The surface this binder covers is a largely greasy stretch of helix and neighbouring strands and loops, edged with charged side chains. It belongs to a PemK/MazF family toxin from a type II toxin-antitoxin system of Lactobacillus acetotolerans.

The target sequence: MVKPNDIIIATIGFIDIDMSKQRPVLILQIIGKYYYVFPITSKYKNKSQFIKKHRYCKIKDWEEIGLVKPSWIDIGHLVKINKDKALNENINPIATLSTDDITRLADFILDNNPKIKIQEQFPYKNK

The starting design, a 64-residue minibinder with two helices: DIVFKEKYTKKDVIDLEKEYERISNLFRKELRKRGPNDPLVVKLAAAVFLQKIILPEVIQRHNN

All structures here, and all verdicts on whether binding rises, falls or holds, are computed rather than measured. Each variant makes replacements in the parent sequence, meaning the best binder so far, and is compared with it.

Problem: Does R28E/N37V give better predicted affinity than the parent sequence has?

Solution: No, far poorer, with no reliable binding arrangement. In the parent, Arg28 on the binder's first helix lies against target Leu110 and forms a salt bridge with Asp111, while loop residue Asn37 only grazes target Thr99. Glutamate probably turns attraction into repulsion, though the two replacements are not separated here.

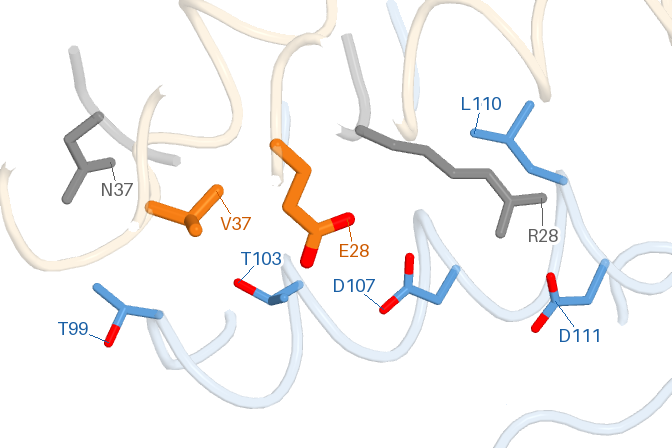
R28E/N37V laid onto the parent's pose near target Thr99, Leu110 and Asp111, with old side chains gray, new ones orange and target residues blue. Throughout, dashed lines are the polar contacts of just the one model drawn; a bond that most other predictions lack is treated as absent in the text.

Problem: Should we expect Y20I/A45K to leave binding intact, or change it?

Solution: Predicted binding changes greatly for the worse, and the binder finds no convincing placement. Tyr20 in the first helix brushes target Leu110 and Asn113, and Ala45 in the second brushes target Gln29. Such light contacts explain little, although a long, charged lysine may not fit where alanine does.

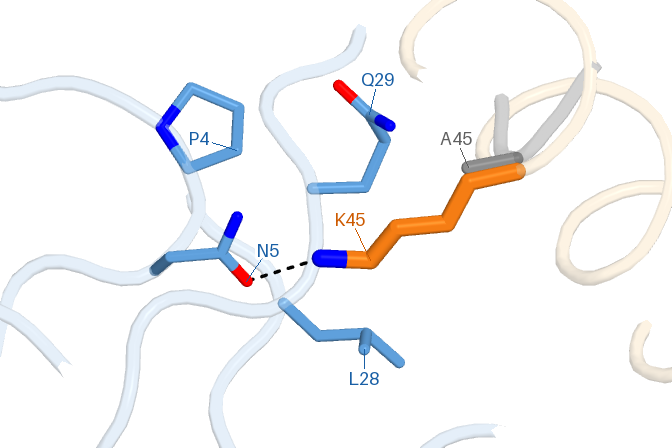
A45K with target Leu28 and Gln29.

Problem: Is predicted binding preserved, improved or reduced following R28D?

Solution: Sharply reduced, leaving no dependable model of the complex. This time the binder's arginine is replaced alone. Aspartate is probably too short to cover target Leu110, and it brings negative charge toward target Asp107 and Asp111.

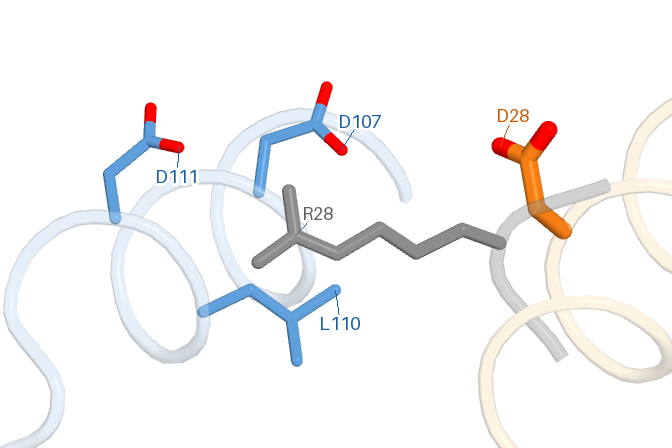
R28D with target Asp107, Leu110 and Asp111.

Problem: Could F27L be a favourable change for binding?

Solution: No, it is predicted to be unfavourable. The binder's Phe27, in the first helix, rests on target Ala106 and Leu110, whereas leucine keeps no consistent contact. Greasiness alone seems insufficient without the ring's reach.

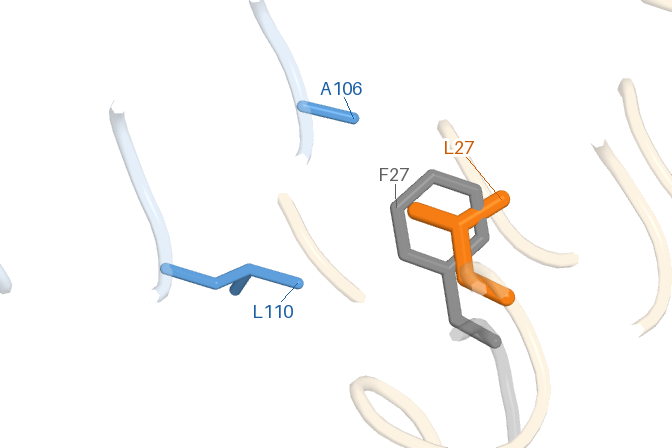
F27L with target Ala106 and Leu110.

Problem: Does I53G improve on the parent's predicted affinity?

Solution: No, affinity is predicted to be much poorer, and the binder's placement becomes uncertain. Ile53 on its second helix meets target Ile118. Glycine removes that hydrophobic contact and may also loosen the helix.

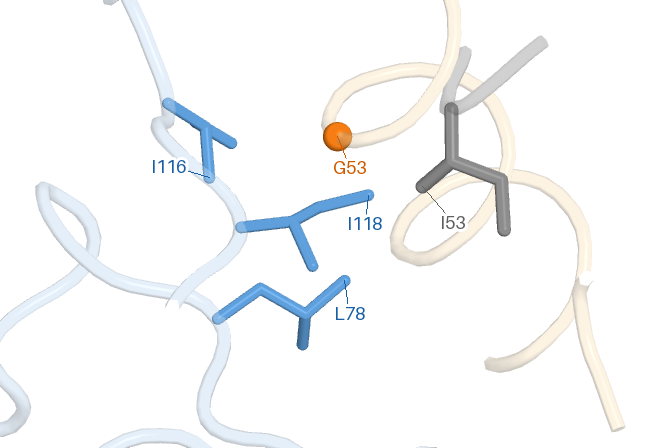
I53G with target Leu78, Ile116 and Ile118.

Problem: Should we expect R28T/F49D to change binding?

Solution: Yes, much for the worse in the prediction, which yields no trustworthy arrangement. Threonine cannot make Arg28's salt bridge with target Asp111. On the second helix, aspartate puts a charge where Phe49 nestles among target Leu28, Gln29, Ile31, Tyr36 and Leu78. Either could be responsible.

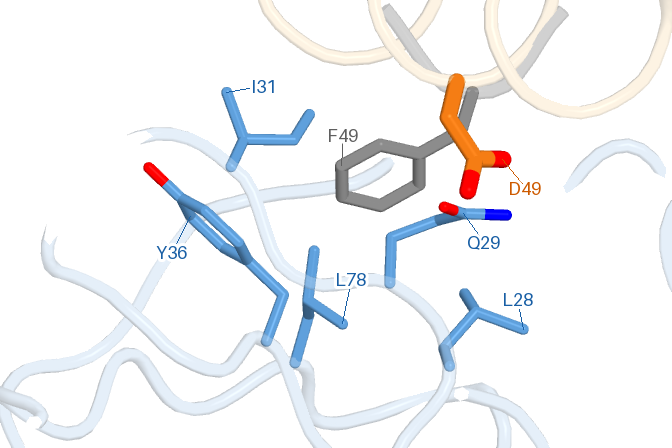
F49D laid onto the parent's pose, with target Leu28, Gln29, Ile31, Tyr36 and Leu78.

Problem: Is modelled binding preserved, improved or reduced following F27L/V48L?

Solution: Greatly reduced. The binder's Leu27 only skims target Leu110, and so does position 48 in the second helix, as valine or leucine. Binder Ile53 gains target Leu78 and Ile116, while Lys52 loses Ile116. The larger residue at 48 evidently does not make up for the missing ring.

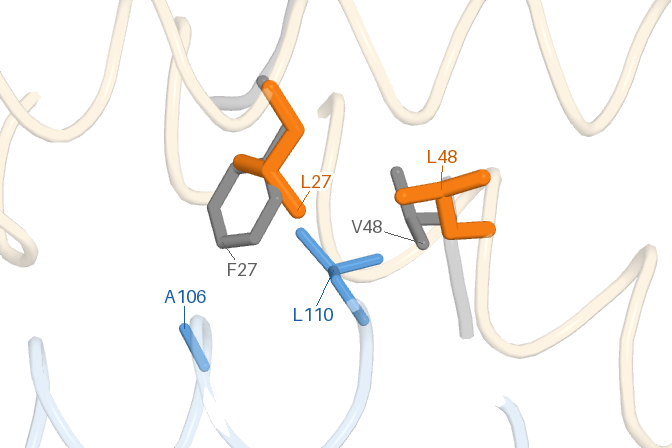
F27L/V48L with target Ala106 and Leu110.

Problem: Could F49L be a favourable change for binding?

Solution: Yes, it is predicted to be favourable and becomes the parent sequence. The binder shifts, and position 49 leaves the patch around target Tyr36 for Leu105 on the target's helix. Binder Ile2 and Phe4 now reach target Ile31, and Tyr20 settles on Leu110. Binder Arg32 loses its salt bridge to Asp107, and Pro36 leaves Thr99 and Ile102. The smaller side chain may allow a better overall seating.

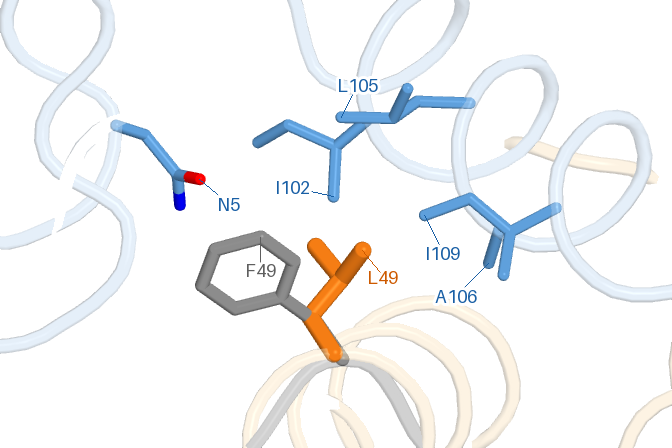
F49L, with the old binder laid onto the new pose, near target Ile102, Leu105 and Ala106.

Problem: Does F4M/R61E give better predicted affinity than the new parent has?

Solution: No, far poorer. Phe4, in the binder's opening loop, leans on target Ile31, and methionine loses that contact, although binder Ile2 picks up Gln29. Arg61 on the second helix sits near the like-charged target Lys80, so glutamate looks attractive, yet it finds no lasting partner. Losing the ring may matter, but it is not tested alone.

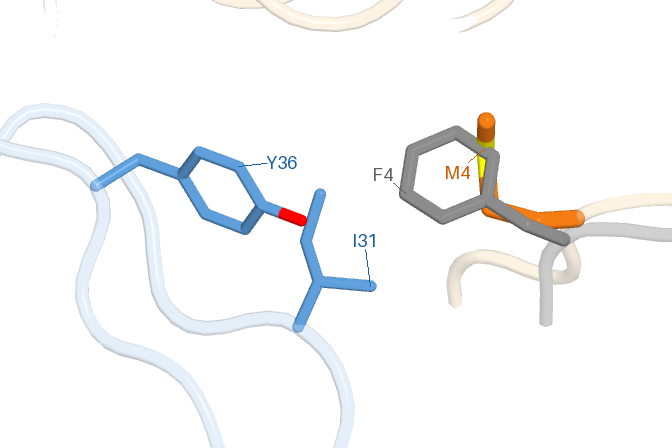
F4M with target Ile31 and Tyr36.

Problem: Should we expect P36R/A45L to leave binding intact?

Solution: No, predicted binding is much worse, with no credible placement. In the shifted parent, Pro36 in the binder's connecting loop touches target Thr103 and makes a backbone hydrogen bond to it, while Ala45 sits against target Ile102. Both replacements add bulk where room may be scarce.

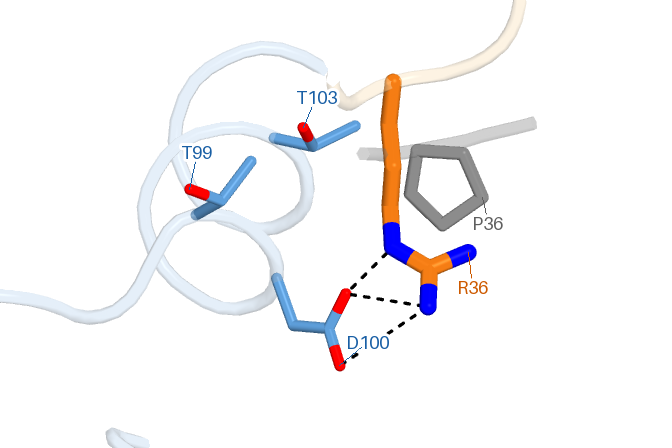
P36R with target Thr99, Asp100 and Thr103.

Problem: Is predicted binding preserved, improved or reduced following I2A/L49I?

Solution: Improved, and both replacements are carried forward. The binder's Ile49 keeps target Leu105 and adds Ala106. Position 2 trades its contact with target Ile31 for a backbone-to-backbone hydrogen bond with Gly32. Binder Phe4 gains Tyr36 and Pro56 gains Ile116, while Ile53 loses Gln29 and Tyr36, and Glu57 loses its hydrogen bond to Tyr36. Isoleucine's branching may suit the target helix, but the credit cannot be divided.

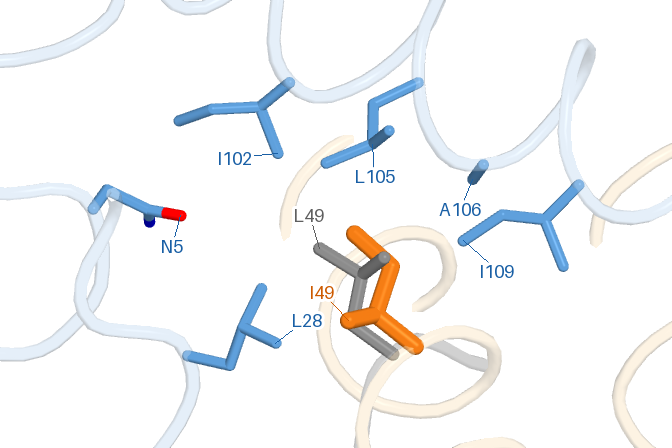
L49I with target Leu28, Leu105, Ala106 and Ile109.

Problem: Could Y20H/E57K be a favourable change for binding?

Solution: No, the prediction is unfavourable. The binder's His20 hardly reaches target Leu110, which tyrosine covers. Glu57, on the second helix, pairs with target Lys80 and touches Ile118, whereas lysine sets positive charge beside positive charge. The hydrogen bonds from binder Ala2 to Gly32 and from Lys52 to Pro114 also disappear. Repulsion is a plausible contributor.

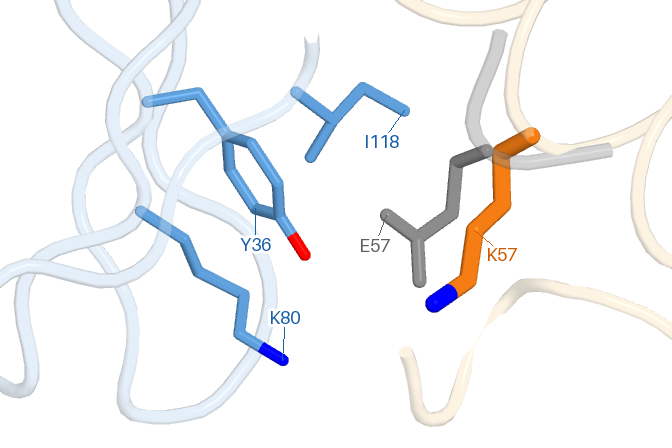
E57K with target Tyr36, Lys80 and Ile118.

Problem: Does Y20M/P36G give better predicted affinity than the parent has?

Solution: No, poorer. The binder's Met20 fails to hold target Leu110. Gly36 keeps the backbone hydrogen bond to target Thr103 but lacks proline's snug side-chain contact, and may leave the loop floppier. Other contacts reshuffle too, so the cause is uncertain.

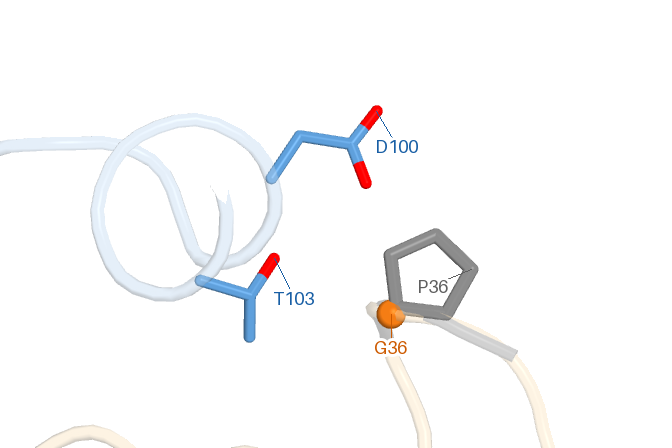
P36G with target Asp100 and Thr103.

Problem: Should we expect P36L to leave binding intact, or change it?

Solution: It changes predicted binding greatly for the worse, and no reliable complex emerges. This isolates the binder's proline. Leucine is hydrophobic too, so proline's compact shape and backbone restraint are probably what suit the spot beside target Thr103.

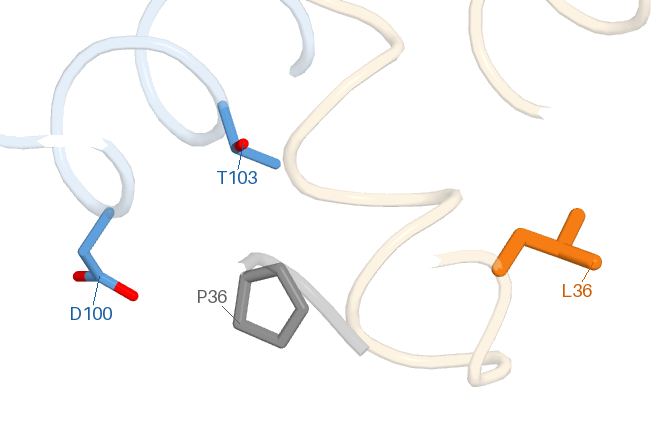
P36L laid onto the parent's pose, with target Asp100 and Thr103.

Problem: Is computed binding preserved, improved or reduced following F27V/K52T?

Solution: Heavily reduced. The binder's Phe27 now spans target Thr103, Ala106, Asp107 and Leu110, while valine just grazes Leu110. Lys52, on the second helix, lies along target Ile109, Pro114 and Ile116 and hydrogen-bonds to Asn113 and the Pro114 backbone. Threonine makes only glancing contacts. Both side chains appear too short, and a restored salt bridge from binder Arg32 to Asp107 does not compensate.

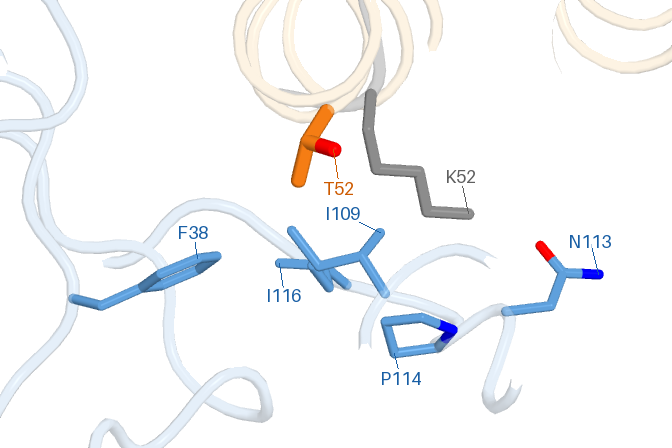
K52T with target Ile109, Asn113, Pro114 and Ile116.

Problem: Could K52F/P56I be a favourable change for binding?

Solution: Yes, it is predicted to be favourable and becomes the parent. The binder's Phe52 gives up lysine's hydrogen bonds but still covers target Ile109, Pro114 and Ile116, suggesting that this site mainly wants hydrophobic surface. Ile56 keeps proline's contacts with target Ile116 and Ile118, adds Lys117, and may steady the second helix. Binder Val3, Ile49 and Ile53 gain target Ile31, Leu28 and Tyr36 respectively, while Ala2 loses Gly32 and Phe4 loses Tyr36. Either replacement, or both, may supply the gain.

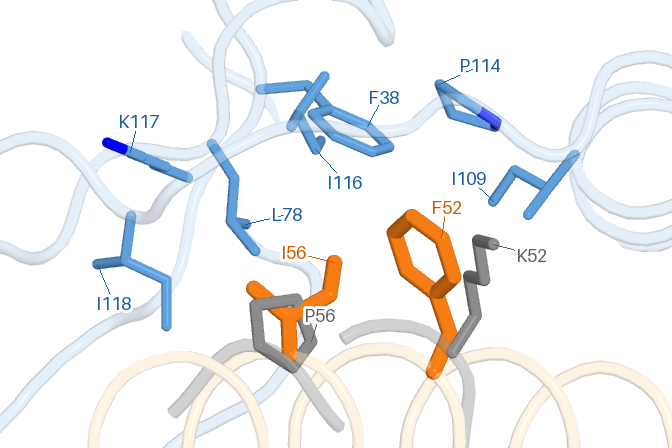
K52F/P56I with target Ile109, Pro114, Ile116, Lys117 and Ile118.

Problem: Does Y20M/F52Y give better predicted affinity than this parent has?

Solution: No, about equal, so the parent stays. The binder's Met20 only brushes target Leu110. Tyr52 keeps target Ile109 and Pro114, loses Ile116 and hydrogen-bonds to the Pro114 backbone, while binder Ile56 loses Lys117. Both replacements may be tolerated, or their effects may cancel.

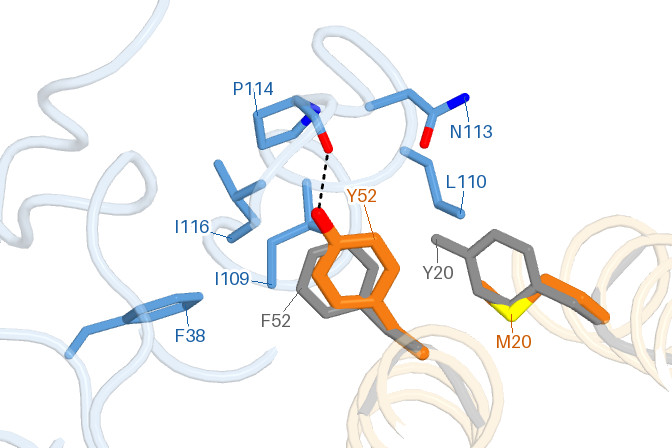
Y20M/F52Y with target Ile109, Leu110, Pro114 and Ile116.

Problem: Should we expect A45L/Q60M to leave binding intact, or change it?

Solution: Predicted binding changes much for the worse. The binder's Leu45 extends from target Ile102 to Thr103 and Ala106, but Phe27 loses Thr103 and Asp107, and Pro36 loses its hydrogen bond to Thr103. Late in the second helix, Met60 keeps target Ile118 but lacks glutamine's hydrogen bond to its backbone and contact with Lys117. Leucine may be wedging the helices apart, though it is never tested alone.

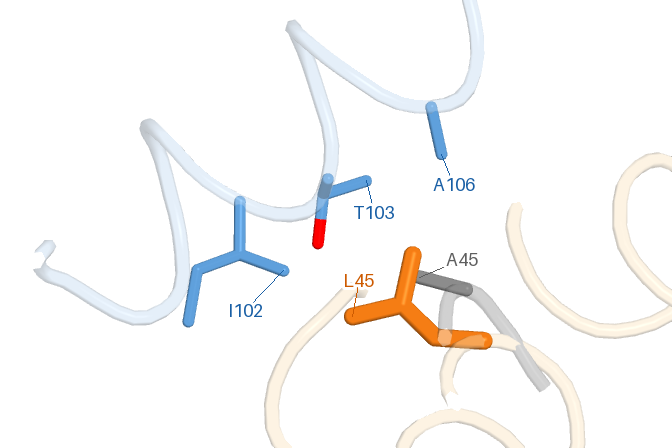
A45L with target Ile102, Thr103 and Ala106.

The best design carries I2A/F49I/K52F/P56I relative to the start. It is predicted to bind far better, with a confidently modelled interface.

Its sequence: DAVFKEKYTKKDVIDLEKEYERISNLFRKELRKRGPNDPLVVKLAAAVILQFIILIEVIQRHNN

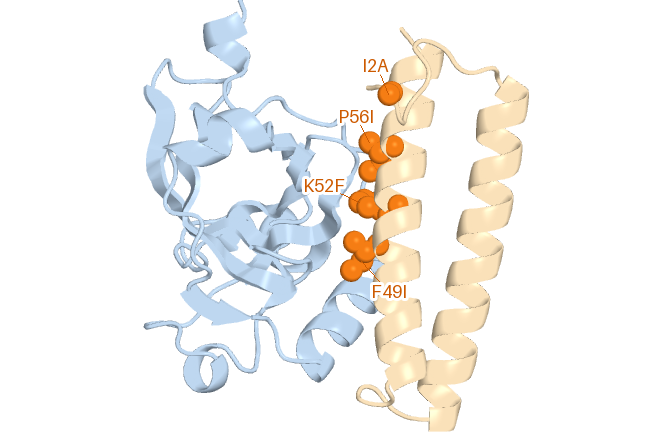
The final complex, with the target pale blue, the binder pale orange and side chains that differ from the start as orange spheres.

Along the target's helix, the predictions favour phenylalanine at binder position 27 over Ala106 and Leu110, arginine at 28 facing Asp107 and Asp111, and proline at 36 against Thr103. Position 49 does best with a branched aliphatic side chain beside target Leu105 and Ala106. For the patch formed by target Ile109, Pro114, Ile116 and Ile118, they favour an aromatic ring at 52 together with isoleucine at 56, while Ile53 covers target Leu28 and Tyr36.

On evidence from paired replacements only, they also favour keeping binder Phe4 on target Ile31, a small Ala45 against Ile102, Glu57 opposite Lys80 and Gln60 at the Ile118 backbone. The things to avoid are acid at 28, smaller side chains at 27, glycine at 53, and bulk at 36 and probably 45.